Editing a minibinder against adenylate kinase

The target was adenylate kinase: MIKVKTKVRVVLFGPPGSGKGTFSSQIKKILPDIPHISTGDIFRENLKNETPLGLKAKEYMDKGELVPDEITIDMVGNRLGKEDVKEYGFILDGFPRTLNQTEALTQITEIDLFLLLDVSREIITKRILGRYSCKNCGEIFNKYTLPPKTEGICDKCGAEIKFEQRSDDNEETLKNRLDAYEKNAKPIIKYYKKKKLLRKVNAENTLELTENDIKKIIEV

The starting binder was: MTEEERQKKLERLLDKYIDEVKEYLKKYYKKLKKEGEISPKSAKLAEKFIEDPRLIFIDADDQANILYAYVFEEFLEENGIDELNR

Structure prediction before any mutation:
């Protein structure tokens, strides 16, 4: 029987479309109290609660500008100092995304495991660009991975649905996002590999992973 | 509500209100240009999200996507669309 610690500090890493949220949910079935912490959630909470850092970030965001890295780093540090993290550890998603952020994270907390979700560009492209929804009820489909049971008909409400072809700009934007990911990911992956914290996960069919498979992946 | 469930709700809301969101983003962009507060880089970014707001959900933790998710959620609040708070 594989025994997993009740407190684990995990960085969950992978390209857009790699299924990080789905995999986090699988971990939470084993560790139900572990918080899933994303950069997006941290920003949303700080903005909603009008924290000092949230107000600083808002000044940039109201001007249509990206928030400086030091504000993001400080928000992460504050979140990781909370009692739920102290008790249960964390699954950190969306941070670090640069070597500078990686070095900052080392000063904030110890990391037990760096999980790299490995998935091909072909599969990522299908997951992202194949997504569409029913305009009547909002039910989500994917032309390649989650088509409706009857072509052209929404499974939920019966309304006519149609996959709308993405523009060339959307395909170029995804390509640019994946290129930027890969460029920024290399030094981060090297950093955690050197620290002996890296584990690769084949994320092309995570639904086939058993509970024991997940336990082996997160065993530290 | 899980982060995955929240994101799916936001995607459904974006699809439902896509045309209104595009108009809201155009107004937001015009406001920024009028006040001289937008850099050329930020202007090009705004144009991409106006063309396809669904880019918000490609990588929810990308800084540009966080920014435009914030603007989208302001749209929801201003129009009394509160399905996320139920």
């Amino acid at each position: 029987m594989i025994k997993v610690k009740t407190k684990v500090r995990v960085v969950l890493f992978g390209p857009p479309g790699s299924g990080k949220g789905t995999f986090s949910s699988q971990i939470k079935k084993i560790l139900p109290d572990i918080p899933h912490i994303s950069t997006g959630d941290i920003f949303r909470e700080n903005l909603k609660n009008e924290t000092p850092l949230g107000l600083k970030a808002k000044e940039y965001m109201d001007k249509g500008e990206l928030v400086p890295d030091e504000i993001t780093i400080d928000m992460v540090g504050n979140r990781l100092g909370k009692e739920d993290v102290k008790e249960y550890g964390f699954i950190l998603d969306g941070f670090p995304r640069t070597l500078n952020q990686t070095e900052a994270l080392t000063q904030i907390t110890e990391i037990d495991l760096f999980l790299l979700l490995d998935v091909s560009r072909e599969i990522i492209t299908k997951r992202i660009l194949g997504r569409y929804s029913c305009k009547n009820c909002g039910e989500i489909f994917n032309k390649y991975t989650l088509p409706p049971k009857t072509e052209g008909i929404c499974d939920k409400c019966g309304a006519e649905i149609k996959f709308e072809q993405r523009s060339d700009d959307n395909e170029e934007t995804l390509k640019n996002r994946l290129d930027a990911y890969e460029k920024n990911a290399k030094p981060i992956i090297k950093y955690y590999k050197k620290k002996k914290l890296l584990r690769k996960v084949n994320a092309e069919n995570t639904l086939e992973l058993t509970e024991n498979d997940i336990k082996k992946i997160i065993e530290v | 509500m899980t982060e995955e469930e929240r994101q799916k709700k936001l995607e459904r809301l974006l699809d439902k209100y896509i045309d209104e969101v595009k108009e809201y983003l155009k107004k937001y962009y015009k406001k920024l240009k009028k006040e001289g507060e937008i850099s050329p880089k930020s202007a090009k970014l705004a144009e991409k999200f106006i063309e396809d707001p669904r880019l918000i959900f490609i990588d929810a933790d990308d800084q540009a996507n966080i920014l435009y998710a914030y603007v989208f959620e302001e749209f929801l609040e201003e129009n009394g669309i509160d399905e996320l708070n139920r």

All structures and binding outcomes described here were predicted by a model rather than measured.

1. The first step made the binder edits K41E and D61N. K41 had no lasting contact, while D61, in a loop, hydrogen-bonded to the backbone of target T39 and G40 but sat near the like-charged target D93. The pair likely favored complex formation and entered the parent sequence. N61 kept the backbone bonds and also bonded to D93. Since E41 made no contact, relieving that repulsion was the probable benefit.

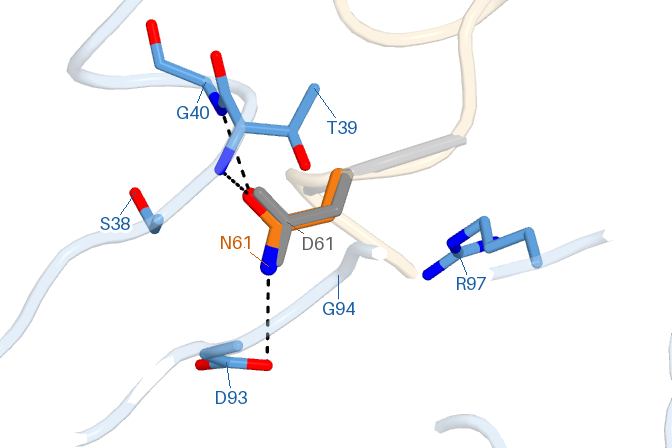
D61N beside target T39, G40 and D93, with the old side chain gray, the new one orange and target residues blue. Throughout, dashed lines are the polar contacts of just the one model drawn; the text counts only contacts that most of the models share.

2. Next came L32M and N61R. L32, in helix 1, rested against target K63, and N61 bonded to target T39, G40 and D93. The model expected binding to fall sharply, so the parent sequence stood. M32 kept its contact, but R61 lost those bonds and approached the positive target K20, suggesting a poor match in size and charge.

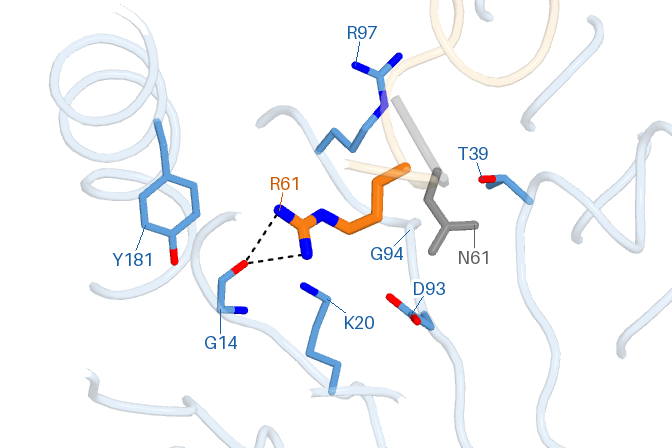
N61R among target K20, T39, D93 and R97.

3. This step combined E4V, K8S, R12Y and D59S. In helix 1, E4 grazed target T22 and S25, K8 met target I140, and R12 met target G138. Loop residue D59 lay against target P16 and formed a salt bridge with target R97. On this prediction, the edits would make binding much weaker, and they were dropped. The binder shifted, S8 lost contact and S59 only brushed R97. Losing the salt bridge may have mattered, though no edit was isolated.

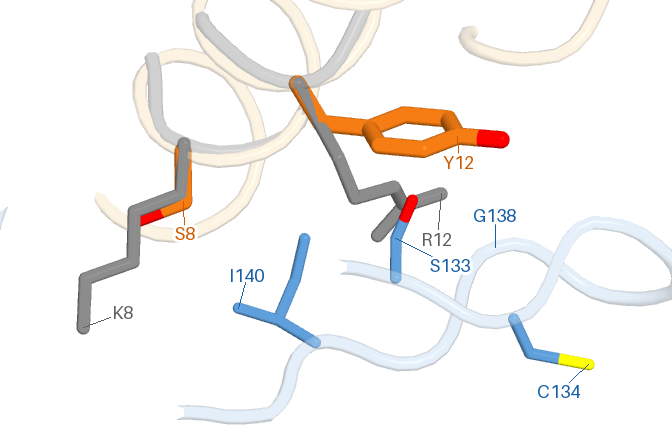
R12Y and K8S near target S133, G138 and I140, with the old binder overlaid on the new pose.

4. R12E, I58P, D62H and E74D came together. R12 touched target G138, and I58, in helix 3, nestled against target P16 and I128. Binder D62 skimmed target R97 and R177, while E74 lay near the target's D62. The set likely disfavored complex formation strongly and was discarded. The model could not place the binder reliably, leaving no contacts to interpret, though proline may have distorted helix 3.

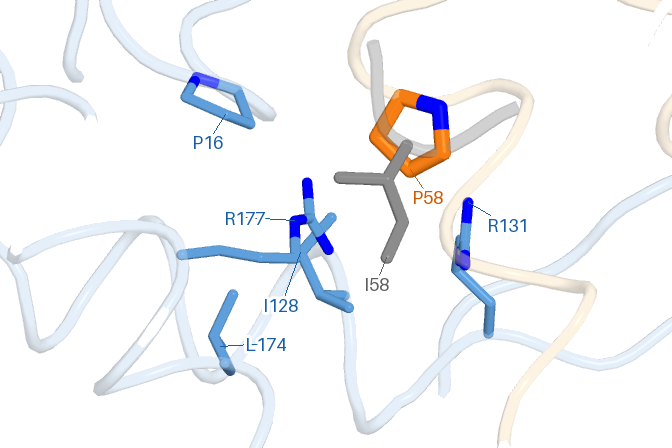
I58P with target P16, I128 and R177.

5. L32Y and S42P followed. L32 leaned on target K63, and S42, in helix 2, hydrogen-bonded to the backbone of target G64. The model expected binding to fall steeply, and neither edit was kept. Y32 still met K63 and P42 touched target L66, but the binder moved. Proline cannot donate serine's hydrogen bond and may also have strained the helix.

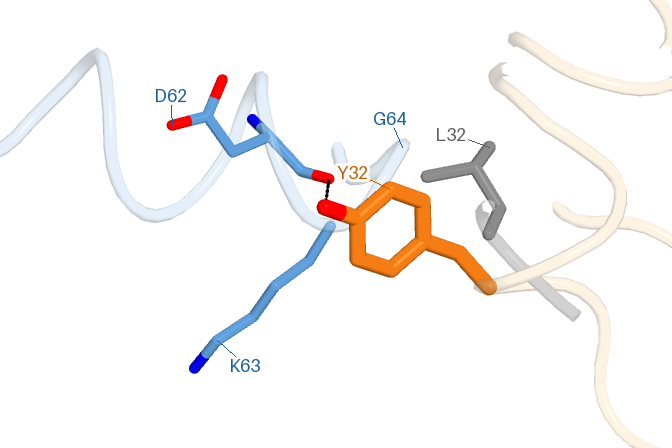
L32Y beside target D62, K63 and G64.

6. Q63M and I66L changed helix 4, where both old residues touched target F43 and I66 also met target T39 and G40. On this prediction, the pair would make binding weaker, so it was set aside. Those contacts survived and M63 added target V67, so the contacts did not explain the decline.

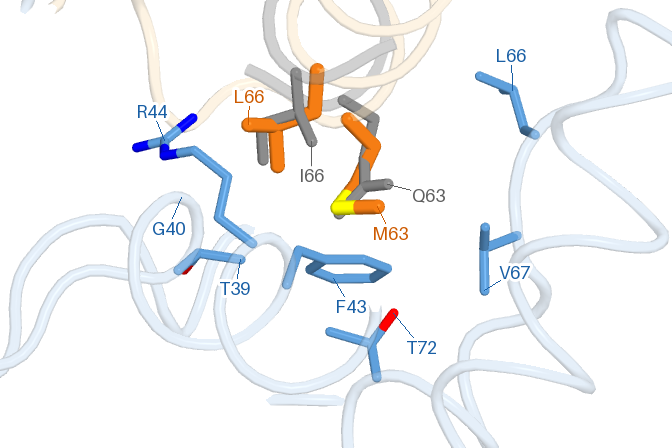
I66L and Q63M near target T39, F43 and V67.

7. K8V and E73W replaced a lysine lying against target I140 and a helix 4 glutamate that grazed target R44. They likely disfavored complex formation and were not retained. V8 still met I140, W73 found no steady partner, and binder D15 lost its hydrogen bond to target S133. The edits may have unsettled helix 1.

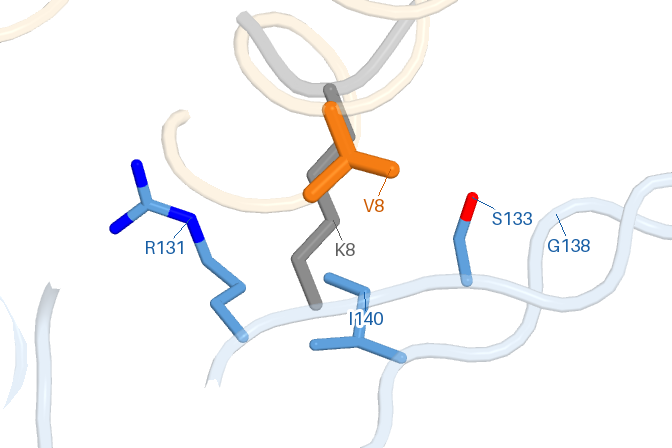
K8V near target S133 and I140, with the old binder overlaid on the new pose.

8. The next edits were E3T, E51P, A64S and E73W. E3, in helix 1, touched target D41 and formed a salt bridge with target R44. E51 sat near target D169, while A64 and E73 brushed target L66 and R44, respectively. The model expected binding to fall a long way, and the parent sequence remained. No dependable placement emerged, so harm from proline in helix 2 or from removing the salt bridge was only a guess.

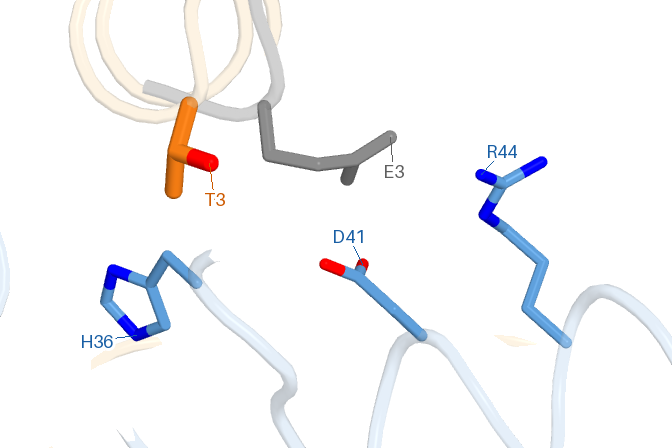
E3T with target H36, D41 and R44.

9. D15F and I66E altered an aspartate bonded to target S133 and an isoleucine seated against target T39, G40 and F43. Binding was predicted to be weaker, and both were dropped. F15 spread across target R131, Y132, S133 and I140. E66 formed a salt bridge with target R97, while binder D59 lost its own. A charge beside F43 probably fitted less well than isoleucine and may have competed with D59.

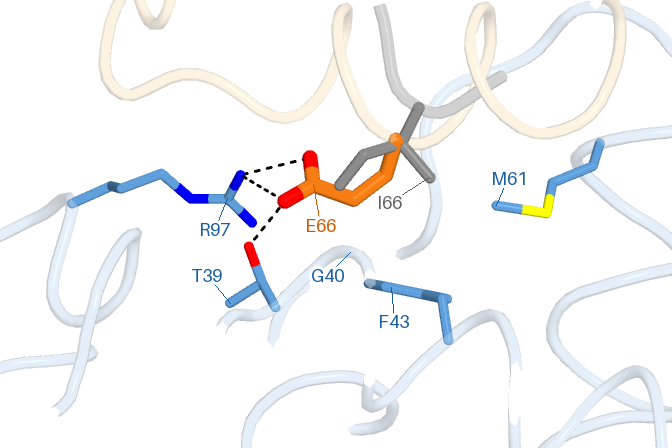
I66E among target T39, F43 and R97.

10. This step made R6Y, Y28W, I38M and E73Q. In helix 1, R6 pressed against the equally positive target R44, and Y28 bonded to the backbone of target M61. I38 had no steady contact, and E73 skimmed R44. The set likely favored complex formation and joined the parent sequence. Y6 met R44 without the repulsion and W28 lay against target G64, while M38 and Q73 made only glancing contact. Either aromatic edit could have supplied the gain.

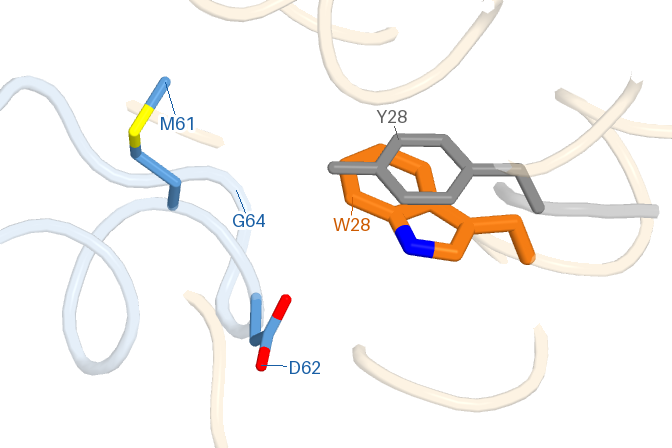
Y28W beside target M61, D62 and G64.

11. E11D and D59E changed side-chain length while preserving charge. E11, in helix 1, formed salt bridges with target R131 and R166, and D59 met target P16 and R97. The model expected binding to fall, so neither was kept. D11 reached only R131. E59 paired with target K20 and R97 but left P16, and binder N61 lost contact with target T39. Reach apparently mattered as well as charge.

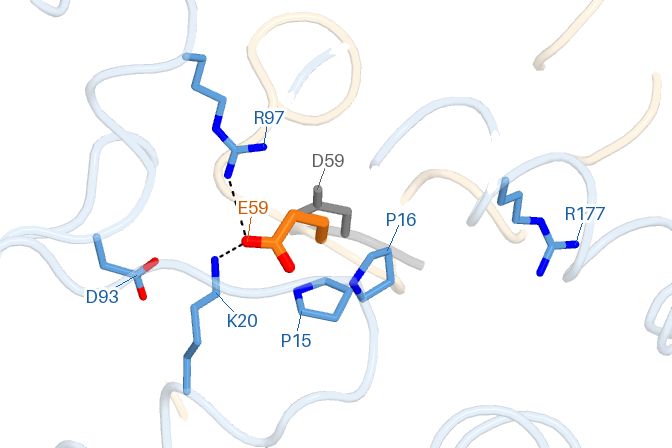
D59E among target P16, K20 and R97.

12. W28T and A64I came next. W28 covered target G64, and A64, in helix 4, scarcely reached target L66. On this prediction, the edits would make binding weaker, and the parent sequence stood. I64 settled against L66, but T28 lost touch with the target. The added hydrophobic contact perhaps could not replace the broad aromatic ring.

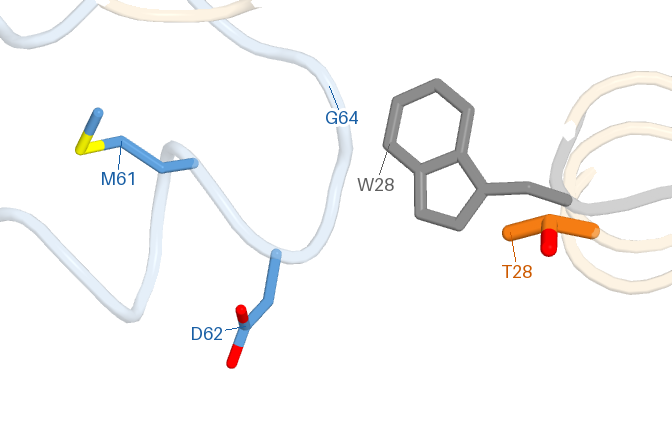
W28T beside target M61, D62 and G64.

13. E3Q, Q7V, E37R and R54K were tried together. E3 paired with target R44 near the like-charged target D41, Q7 grazed R44, E37 brushed target K63 and E65, and R54 met the positive target R166. The set likely left complex formation about unchanged and was not adopted. Q3 bonded to target S38 and R37 touched K63, while V7 and K54 had no lasting contacts. Reduced repulsion may have balanced lost salt bridges.

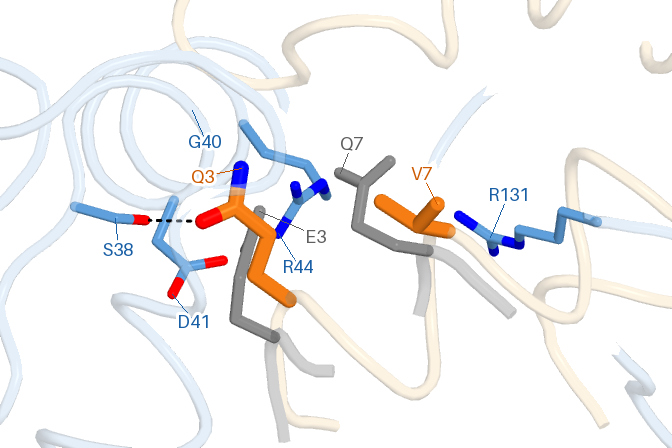
E3Q and Q7V near target S38, D41 and R44.

14. K48E changed a helix 2 lysine with no steady partner, and Q73E restored the original glutamate at the fringe of target R44. The model expected binding to rise, and both entered the parent sequence. E48 formed a salt bridge with target R177, while E73 remained peripheral. The new charge pair was the likelier cause, although it was not tested alone.

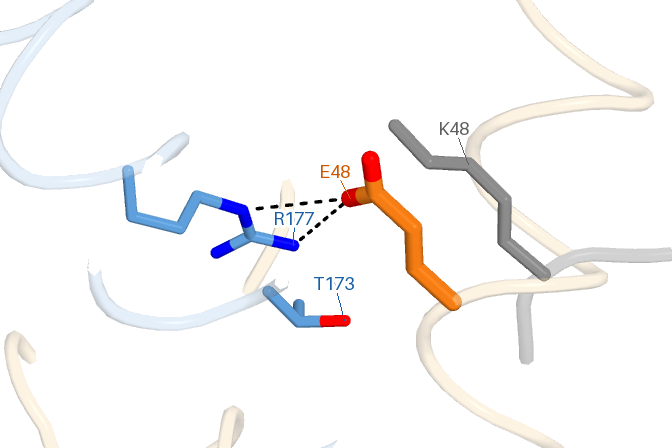
K48E beside target T173 and R177.

15. R12N and E51D replaced an arginine touching target G138 and a glutamate near the negative target D169. On this prediction, they would make binding little different, so the parent sequence stayed. N12 bonded to the G138 backbone and D51 to target N170, but the repulsion from D169 persisted. Such bonds may gain little over bonds to water.

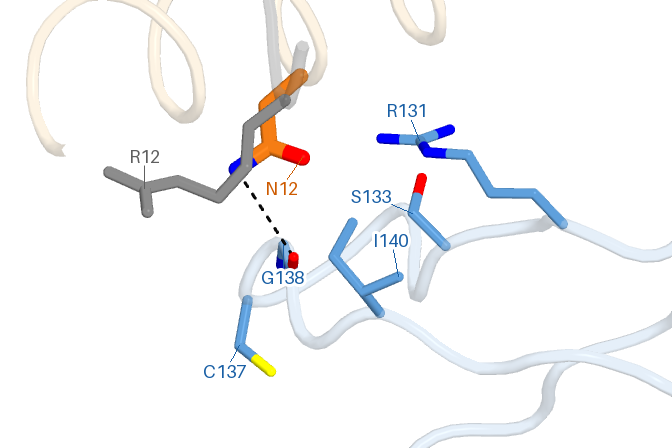
R12N near target S133, C137 and G138.

16. M38D and N61Y both changed loops. M38 grazed target K63, while N61 hydrogen-bonded with target S38, T39, G40 and D93. The pair likely disfavored complex formation and was dropped. D38 made no steady contact. Y61 kept the T39 and D93 bonds and touched target K20 and G94, but lost the S38 and G40 bonds, suggesting that compact asparagine fitted better.

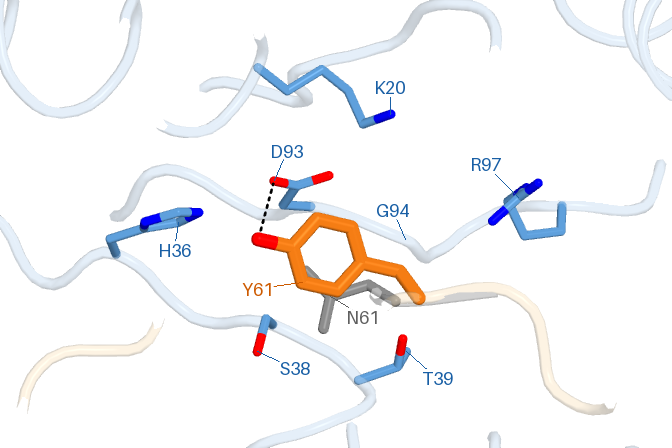
N61Y among target K20, S38, T39 and D93.

17. This step combined E4I, F49S, N61Y and Y70R. E4 had no lasting contact, F49 lay against target R177, and N61 held its polar network. Y70, in helix 4, rested on target L47 and M61 and bonded to target K58 and D62. The model expected binding to fall sharply, and the edits were discarded. I4 touched target G21, S49 lost contact, and Y61 kept only its backbone bond to target T39. R70 paired with target D62 but left L47 and faced the positive K58. These losses probably compounded.

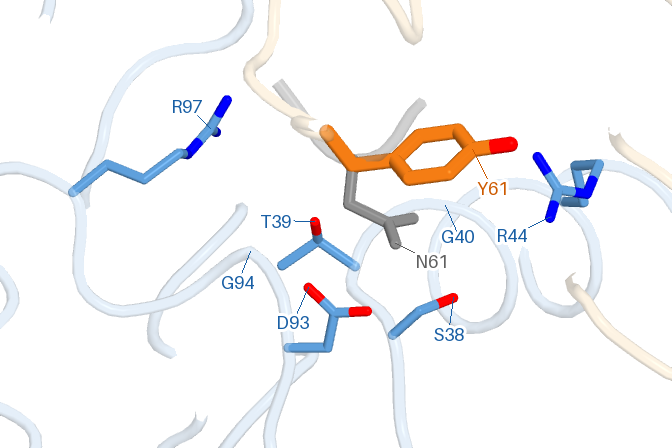
N61Y with target S38, T39, G40 and D93.

The best design came from step 14 and carried R6Y, Y28W, I38M, K41E, K48E and D61N. It was predicted to bind far better than the start, with a confidently modelled interface.

Its sequence was: MTEEEYQKKLERLLDKYIDEVKEYLKKWYKKLKKEGEMSPESAKLAEEFIEDPRLIFIDANDQANILYAYVFEEFLEENGIDELNR

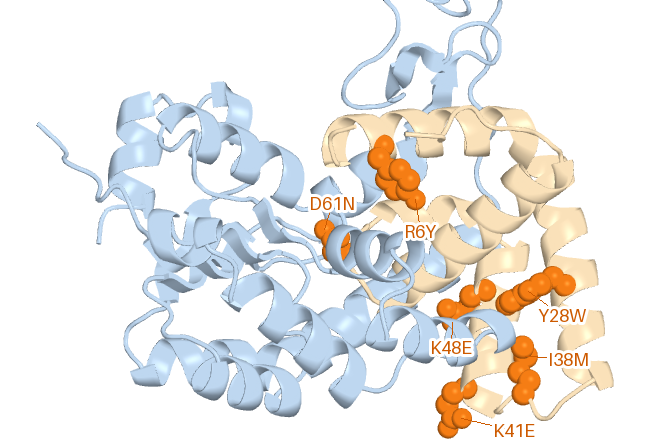
The final complex, with the target pale blue, the binder pale orange and side chains that differ from the start as orange spheres.

Overall, the predictions favored a compact polar loop on the binder, with aspartate at 59 facing target K20 and R97, and neutral asparagine at 61 bonding to target S38 and D93. Around it, the best design kept hydrophobic side chains: I58 against target P16 and I128, I66 against target F43, and L67 against target M61. Binder Y70 supplied both ring packing and hydrogen bonds, and S42 bonded to the backbone of target G64.

The favored designs also placed aromatic rings at binder positions 6 and 28, against target R44 and G64, and glutamates at 11 and 48, opposite target R131 and R177. The predictions argued against bulky residues at 61, a charge at 66, a small side chain at 28 and prolines in the interface helices. Because every step combined edits, each of these preferences remained an inference.